Researcher: The target is Arabidopsis thaliana NADPH-dependent diflavin oxidoreductase 1 (ATR3): KPDCFLKMTRNEVLTKAESTKDVRHFEFQFVSSTIEYEVGDVVELLPSQNSSVVDAFIERCGLDPESFITVGPRETENSSFSEEMITQIPIKLKTFVELTMDVTSASPRRYFFEIMSFYATAEHEKERLQYFASPEGRDDLYNYNQKERRSILEVLEDFPSVQIPFDWLVQLVPPLKPRAFSISSSPLAHPAAVHLTVSIVSWITPYKRTRKGLCSSWLASLAPEQEVNIPVWFHKGSLPAPSQSLP

The starting binder is this nanobody: QVQLQESGGGLVQPGGSLRLSCAASGFTFSNYAMHWVRQAPGEGREWVSMISESGGRTWYADSVKGRFTIARDNVKNTLYLLMDSLKSDDTAVYYCAREGNHWDTPYNYDSWGQGTQVTVSS

The two are predicted to dock like this:
Amino acid sequence: KPDCFLKMTRNEVLTKAESTKDVRHFEFQFVSSTIEYEVGDVVELLPSQNSSVVDAFIERCGLDPESFITVGPRETENSSFSEEMITQIPIKLKTFVELTMDVTSASPRRYFFEIMSFYATAEHEKERLQYFASPEGRDDLYNYNQKERRSILEVLEDFPSVQIPFDWLVQLVPPLKPRAFSISSSPLAHPAAVHLTVSIVSWITPYKRTRKGLCSSWLASLAPEQEVNIPVWFHKGSLPAPSQSLP
Amino acid sequence: QVQLQESGGGLVQPGGSLRLSCAASGFTFSNYAMHWVRQAPGEGREWVSMISESGGRTWYADSVKGRFTIARDNVKNTLYLLMDSLKSDDTAVYYCAREGNHWDTPYNYDSWGQGTQVTVSS
């Protein structure tokens, strides 16, 4: 449940063309409702994941992106005989994955590899996954998974015989998290706007793969005239947070 | 609940040595890579060192290579940072951090300790 939505009105590169750094000034306006904030407050933005990657994940898992699913616990009305259970409004599977499951920028945990081993049908894949889940395989799993910054999709593609039921995927795929940024604008100077200064993050892994920060690269790809409504949450800037702004 | 508690900081002369400790509880310590990160007054946080889950692999920032040693004891659930040849620009609050798994940046941490102050001055 976001506090409100923002849309981008400016995307300006601050660093010189010959610089190895890419730092941007972004400006946003509130879409329909405004939130009062103070200089130094934090805004969290929910990044959009690349649609083609989400589609690839859904296809790899043998799921129907257009199917409808019910999410979360169901509420039961305790009215007399009616016995009617009010369910949550069904949501498309693709929409659920796009908004809640980090299939592009998060690595699975060790337990995911153990569960994969139960659903592997190729013997060599099952044996490798069992090794990764064992104490003896711990350092090799770390080098394969964490050190290389492999995504959930990349892992699944390396073990093609594995078909995990959706119920397990919902439990084990890391959640998509909003990213926090310090607000650089004053509402006194810019009463209906939010400004951010953001470093666009990329790096090279041990196996020479280029990785990009999900949120910063997505923001850099947006054009000011686009009709993209960004879900956001506002927080007081009194607490240090683990954020994209850390080195 | 994940808890990380640093200790061992203090005041030391340039060239001196300190050993920092971080007691971990509330999670299976041996399943996580661990980091030391520091923050000097008025500065952003700076990555210092990391160690693999088993302790078999270690990595260091260029600024501390050859002077600092990271270690862990998976029986006692404790992370260490052995600091030798300390310099005035090593003055900072040192944090123990657990490696996360969301890669928005090259380093991601999902839990932090309270920090321990290291001051290097004559």
């Amino acid at each position: 449940k976001p506090d409100c939505f923002l849309k981008m009105t400016r995307n300006e590169v601050l660093t010189k063309a010959e610089s190895t750094k890419d730092v941007r000034h972004f400006e946003f306006q509130f879409v329909s409702s405004t939130i009062e904030y103070e200089v130094g407050d934090v805004v969290e933005l929910l990044p959009s994941q690349n649609s083609s990657v989400v589609d690839a994940f859904i296809e790899r898992c043998g799921l129907d992106p257009e199917s409808f699913i019910t999410v979360g616990p169901r509420e039961t009305e305790n009215s007399s005989f009616s016995e009617e259970m009010i369910t949550q409004i069904p949501i498309k599977l693709k929409t659920f994955v796009e908004l809640t499951m980090d299939v592009t920028s998060a690595s699975p945990r060790r337990y995911f590899f153990e569960i994969m081993s139960f659903y592997a049908t190729a013997e060599h894949e099952k044996e490798r996954l069992q090794y990764f889940a064992s104490p003896e395989g711990r350092d090799d799993l770390y080098n394969y998974n964490q050190k290389e910054r492999r995504s959930i999709l990349e892992v699944l593609e390396d073990f093609p015989s594995v078909q995990i039921p959706f119920d397990w995927l919902v439990q084990l795929v890391p959640p998509l998290k909003p990213r926090a940024f310090s607000i650089s604008s004053s509402p006194l100077a810019h009463p209906a706007a939010v400004h951010l200064t953001v470093s666009i993050v990329s790096w090279i892994t041990p196996y020479k793969r280029t990785r990009k920060g999900l949120c910063s690269s997505w923001l850099a790809s947006l054009a000011p005239e686009q009709e993209v409504n960004i879900p956001v949450w506002f927080h007081k800037g009194s607490l240090p947070a683990p954020s994209q702004s850390l080195p | 609940q994940v808890q990380l508690q640093e200790s061992g900081g203090g005041l030391v002369q340039p060239g001196g040595s300190l050993r920092l400790s971080c007691a971990a509880s509330g999670f299976t310590f041996s399943n996580y890579a661990m980091h030391w990160v520091r923050q000097a007054p008025g500065e952003g946080r700076e990555w210092v060192s990391m160690i693999s889950e088993s302790g078999g692999r270690t990595w260091y920032a260029d600024s501390v290579k050859g002077r600092f040693t990271i270690a862990r004891d998976n029986v006692k659930n404790t992370l260490y940072l052995l600091m030798d040849s300390l310099k005035s620009d090593d003055t900072a609050v040192y944090y123990c951090a657990r490696e996360g798994n969301h890669w928005d940046t090259p380093y991601n941490y999902d839990s932090w300790g309270q920090g321990t102050q290291v001051t290097v001055s004559s």

Where do they meet?

Modeller: Numbering each chain sequentially, without an antibody scheme, CDR2 lies against a target helix carrying Arg138, Asp139 and Tyr142. CDR3 follows the target loop around Ser107 and reaches Arg179 and Trp203. All structures and binding effects here come from computed models of the complex, not from measurement.

Researcher: What happens with Asn101→Glu and Pro106→Ala?

Modeller: In CDR3, Asn101 hydrogen-bonds to the backbone of target Ser107 and rests against Arg109, while Pro106 contacts target Trp203 and Arg149. Predicted binding is far weaker, so the start remains the incumbent, the best design so far. The mutant has no reliable pose, and either substitution could be responsible.

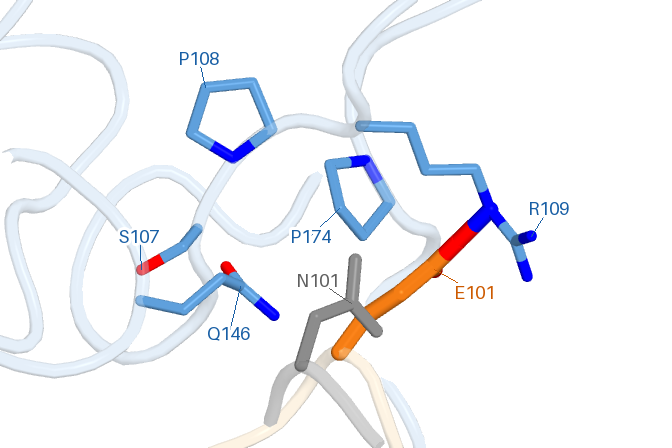
Asn101→Glu near target Ser107 and Arg109, with the old side chain gray, the new one orange and target residues blue. Throughout, dashed lines are the polar contacts of just the one model drawn; the text goes by what most predictions agree on, which may be fewer bonds.

Researcher: And Asn101→Tyr with Asn108→Ser?

Modeller: Asn101 holds target Ser107, whereas Asn108 has no consistent partner. Predicted affinity decreases. The nanobody sits differently, with Tyr101 against target Arg109 and Gln146 and Ser108 grazing target Arg138. Position 101 loses its hydrogen bonds, which may explain the decline.

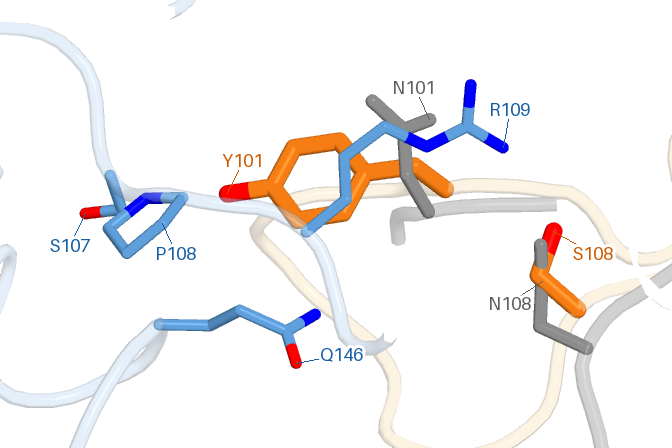
Asn101→Tyr and Asn108→Ser, binders superimposed, with target Ser107, Arg109 and Gln146.

Researcher: What about Arg57→Gln with Asn108→Ser?

Modeller: Arg57 in CDR2 only brushes target Asn143, and Asn108 is again unengaged. The pair is predicted to improve binding and gives the new incumbent. Gln57 hydrogen-bonds to target Asn143, and binder Glu99 gains a backbone hydrogen bond to target Arg109. Ser108 finds no lasting contact, so glutamine seems the likelier contributor, although the pair doesn't separate them.

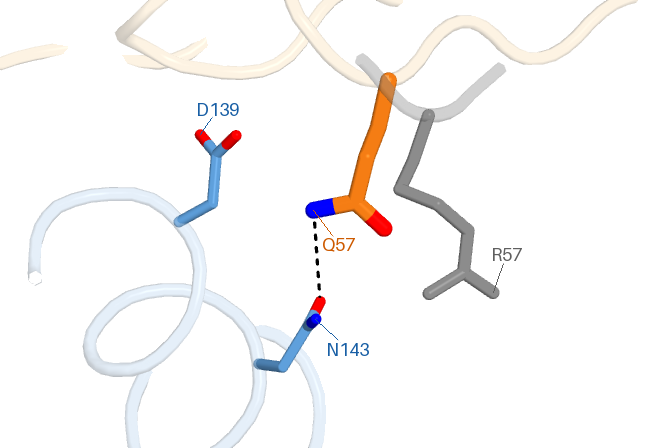
Arg57→Gln beside target Asp139 and Asn143.

Researcher: How does His102→Trp fare?

Modeller: His102 in CDR3 lies against target Ala106 and Lys177 and hydrogen-bonds to the backbone of Pro175. The substitution is predicted to be strongly deleterious. No dependable pose emerges, perhaps because the fused indole ring is too bulky here.

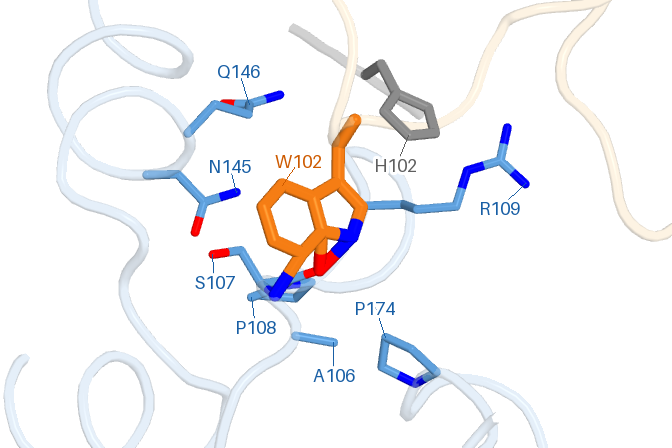
His102→Trp, binders superimposed, with target Ala106, Ser107 and Pro174.

Researcher: What does Gln57→Asn do?

Modeller: Gln57 makes the hydrogen bond to target Asn143. Predicted affinity decreases slightly, so glutamine stays. Asn57 merely skims target Asp139, suggesting that an amide one methylene shorter cannot reach the old partner. Elsewhere, binder Trp59 loses its packing with target Tyr142, while binder Ser30 gains a hydrogen bond to target Arg138, among other shifts.

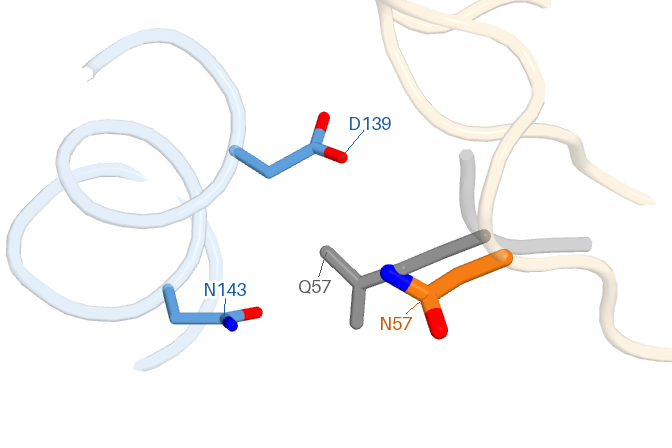
Gln57→Asn beside target Asp139 and Asn143.

Researcher: And His102→Lys together with Pro106→Leu?

Modeller: His102 contacts target Ala106, Pro175 and Lys177. Pro106 leans on target Trp203, and its backbone hydrogen-bonds to target Arg149. The predicted effect is strongly negative. The nanobody cannot be placed with confidence. Losing the flat histidine ring or proline's rigidity could each unsettle CDR3.

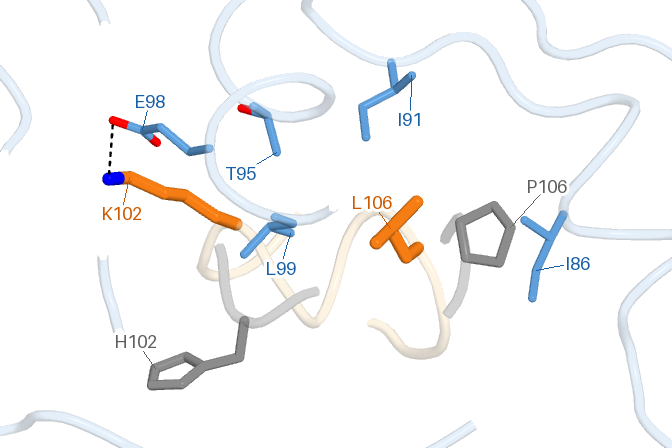
His102→Lys and Pro106→Leu, binders superimposed, with target Ile91, Thr95 and Glu98.

Researcher: What comes of Glu53→Phe with His102→Tyr?

Modeller: Glu53 in CDR2 forms a salt bridge with target Arg110 and touches Arg138 and Tyr142, while His102 sits by target Ala106, Pro175 and Lys177. Predicted affinity increases, and this mutant becomes the incumbent. Phe53 trades the salt bridge for packing along target Arg138, Leu141, Tyr142 and Gln146, plus a backbone hydrogen bond to Asp139. Tyr102 keeps histidine's contacts and adds target Pro174. Binder Ser30 and Ser52 gain hydrogen bonds to target Arg138 and Asp139, respectively. Both rings plausibly bury more surface, but neither can be credited alone.

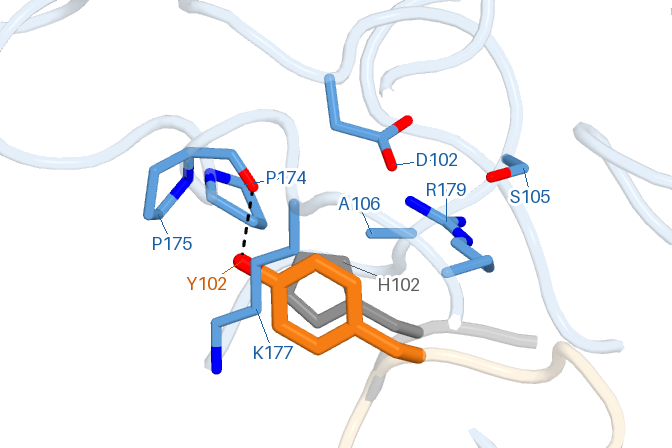
His102→Tyr among target Ala106, Pro174, Pro175 and Lys177.

Researcher: How about Met50→Trp and Ser52→Asn?

Modeller: In CDR2, Met50 touches target Lys147, and Ser52 hydrogen-bonds to target Asp139 while resting on Tyr142. The pair is predicted to impair binding severely. There is no trustworthy pose to inspect, though two larger side chains might crowd the target helix.

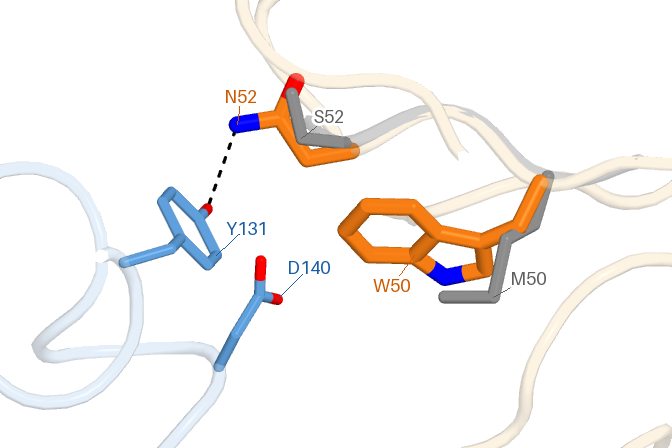
Met50→Trp and Ser52→Asn, binders superimposed, with target Tyr131 and Asp140.

Researcher: And Ser30→Tyr?

Modeller: Ser30 in CDR1 touches target Arg138 and hydrogen-bonds to it. The substitution is predicted to be roughly neutral, and the incumbent stands. Tyr30 keeps the packing without the hydrogen bond. New contacts elsewhere, such as binder Asn31 against target Arg110, may offset that loss.

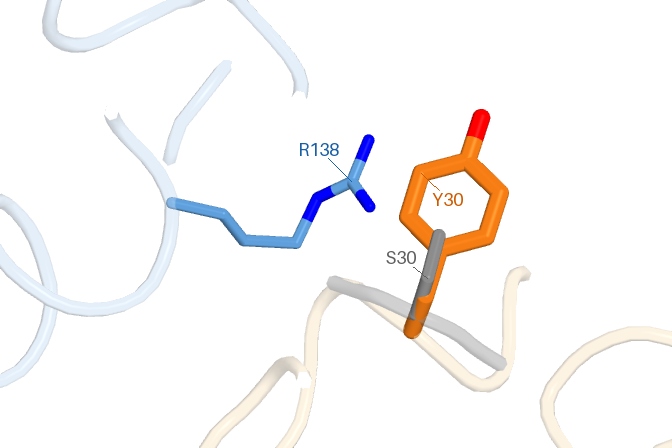
Ser30→Tyr beside target Arg138.

Researcher: What follows from Tyr109→Lys?

Modeller: Binder Tyr109, in CDR3, rests on target Leu246. Predicted binding is much weaker. The pose changes, and Lys109 has no stable target contact. An aromatic ring may support the loop here in a way that a flexible, charged chain cannot.

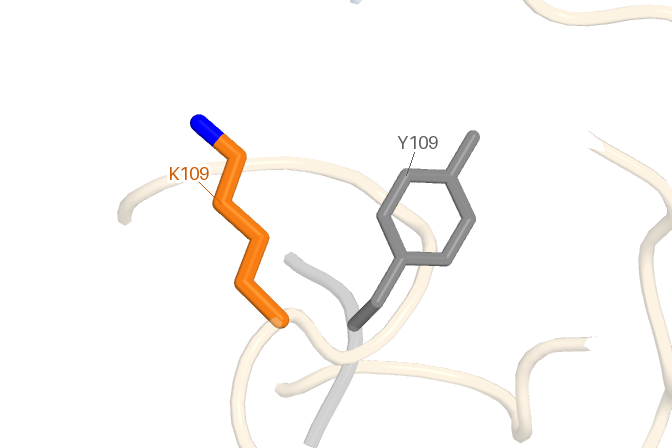
Tyr109→Lys, with the binders superimposed.

Researcher: What about Asn31→Asp with Tyr109→Phe?

Modeller: Asn31 in CDR1 just grazes target Arg110 and Arg138, and Tyr109 meets target Leu246. The predicted effect is slightly positive, and both substitutions enter the incumbent. Asp31 forms salt bridges with both arginines, while Phe109 only brushes target Pro242 and Gln244. Charge pairing is the likelier source of the small gain, though it isn't tested alone.

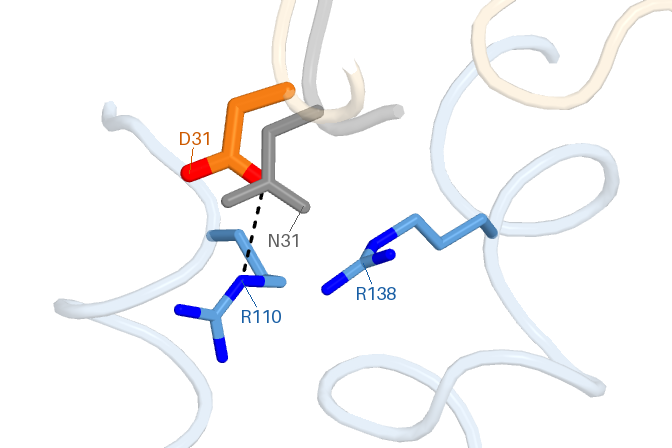
Asn31→Asp beside target Arg110 and Arg138.

Researcher: How do Asn101→Ser and Trp103→Gln fare?

Modeller: Asn101 holds the backbone of target Ser107. Trp103, also in CDR3, hydrogen-bonds to that serine and lies against target Gln146, Arg149 and Trp203. The pair is predicted to be deleterious. Ser101 keeps the backbone bonds and adds a hydrogen bond to target Arg109. Gln103 bonds to the target backbone at Ser105, Arg149 and Leu214, but no longer meets Gln146 or Trp203. The new polar contacts probably fail to replace the indole's broad packing, though serine may share the blame.

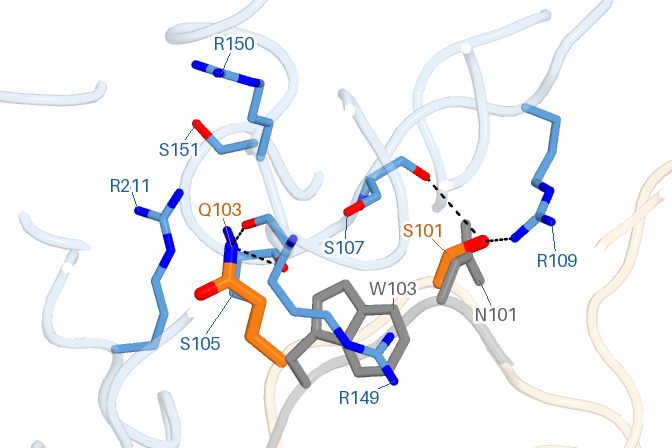
Asn101→Ser and Trp103→Gln among target Ser105, Ser107, Arg109 and Arg149.

Researcher: And Tyr102→Asn with Asp104→Thr?

Modeller: Binder Tyr102 touches target Asp102, Ala106, Pro174, Pro175 and Lys177, while binder Asp104 forms a salt bridge with target Arg179. Predicted affinity decreases sharply. No convincing pose remains. The mutant removes both a ring and a complementary charge from CDR3, and either loss could matter.

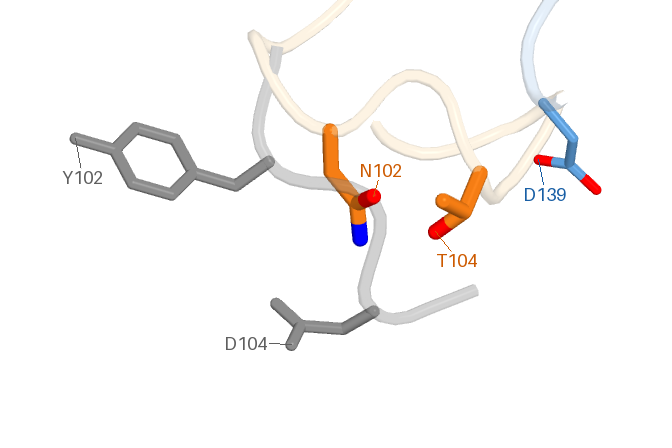
Tyr102→Asn and Asp104→Thr, binders superimposed, with target Asp139.

Researcher: What happens with Glu99→Phe and Thr105→Ile?

Modeller: In CDR3, Glu99 hydrogen-bonds to target Tyr142 and Gln146 and, through its backbone, to Arg109. Thr105 lightly touches target Val201 and Trp203. Predicted binding is far weaker, so the incumbent stays. The mutant's placement is uncertain. Disrupting glutamate's polar network is a plausible cause, but isoleucine cannot be ruled out.

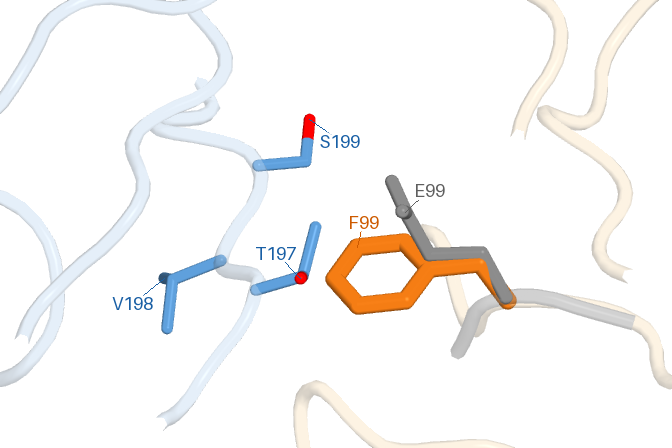
Glu99→Phe, binders superimposed, with target Thr197, Val198 and Ser199.

Researcher: Which design ranks best overall?

Modeller: The one carrying Asn31→Asp, Glu53→Phe, Arg57→Gln, His102→Tyr, Asn108→Ser and Tyr109→Phe, whose predicted binding is far stronger than the start's: QVQLQESGGGLVQPGGSLRLSCAASGFTFSDYAMHWVRQAPGEGREWVSMISFSGGQTWYADSVKGRFTIARDNVKNTLYLLMDSLKSDDTAVYYCAREGNYWDTPYSFDSWGQGTQVTVSS

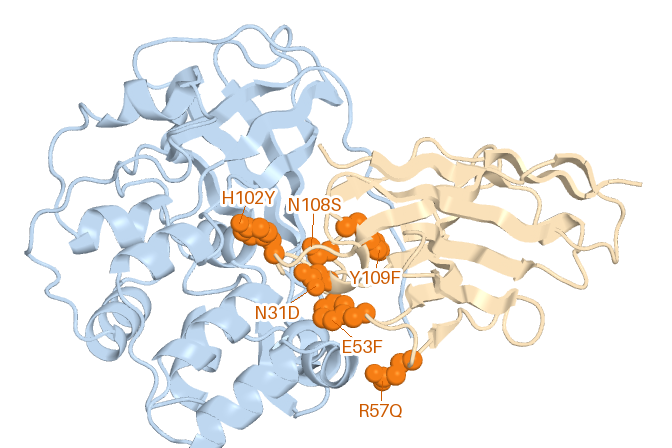
The whole final complex, target pale blue and binder pale orange, with side chains that differ from the start as orange spheres.

Researcher: What does this target want from a binder?

Modeller: The predictions favor aromatic packing surrounded by well-placed polar groups. In CDR3, that means Glu99 bonding to target Tyr142 and Gln146, Asn101 along the backbone of target Ser107, Tyr102 against target Pro174 and Pro175, Trp103 and Pro106 on target Trp203, and Asp104 opposite target Arg179.

In CDR2, they favor Phe53 on the target helix, a small Ser52 beside target Asp139, and Gln57, long enough to reach target Asn143. In CDR1, an acidic residue 31 appears to suit target Arg110 and Arg138, while position 30 accepts serine or tyrosine.

They disfavor tryptophan at binder position 102 and lysine at 109. Enlarging 50 and 52 together, or stripping CDR3 of its rings and acidic groups, also looks costly, though those lessons rest on paired substitutions and are less certain for any single position.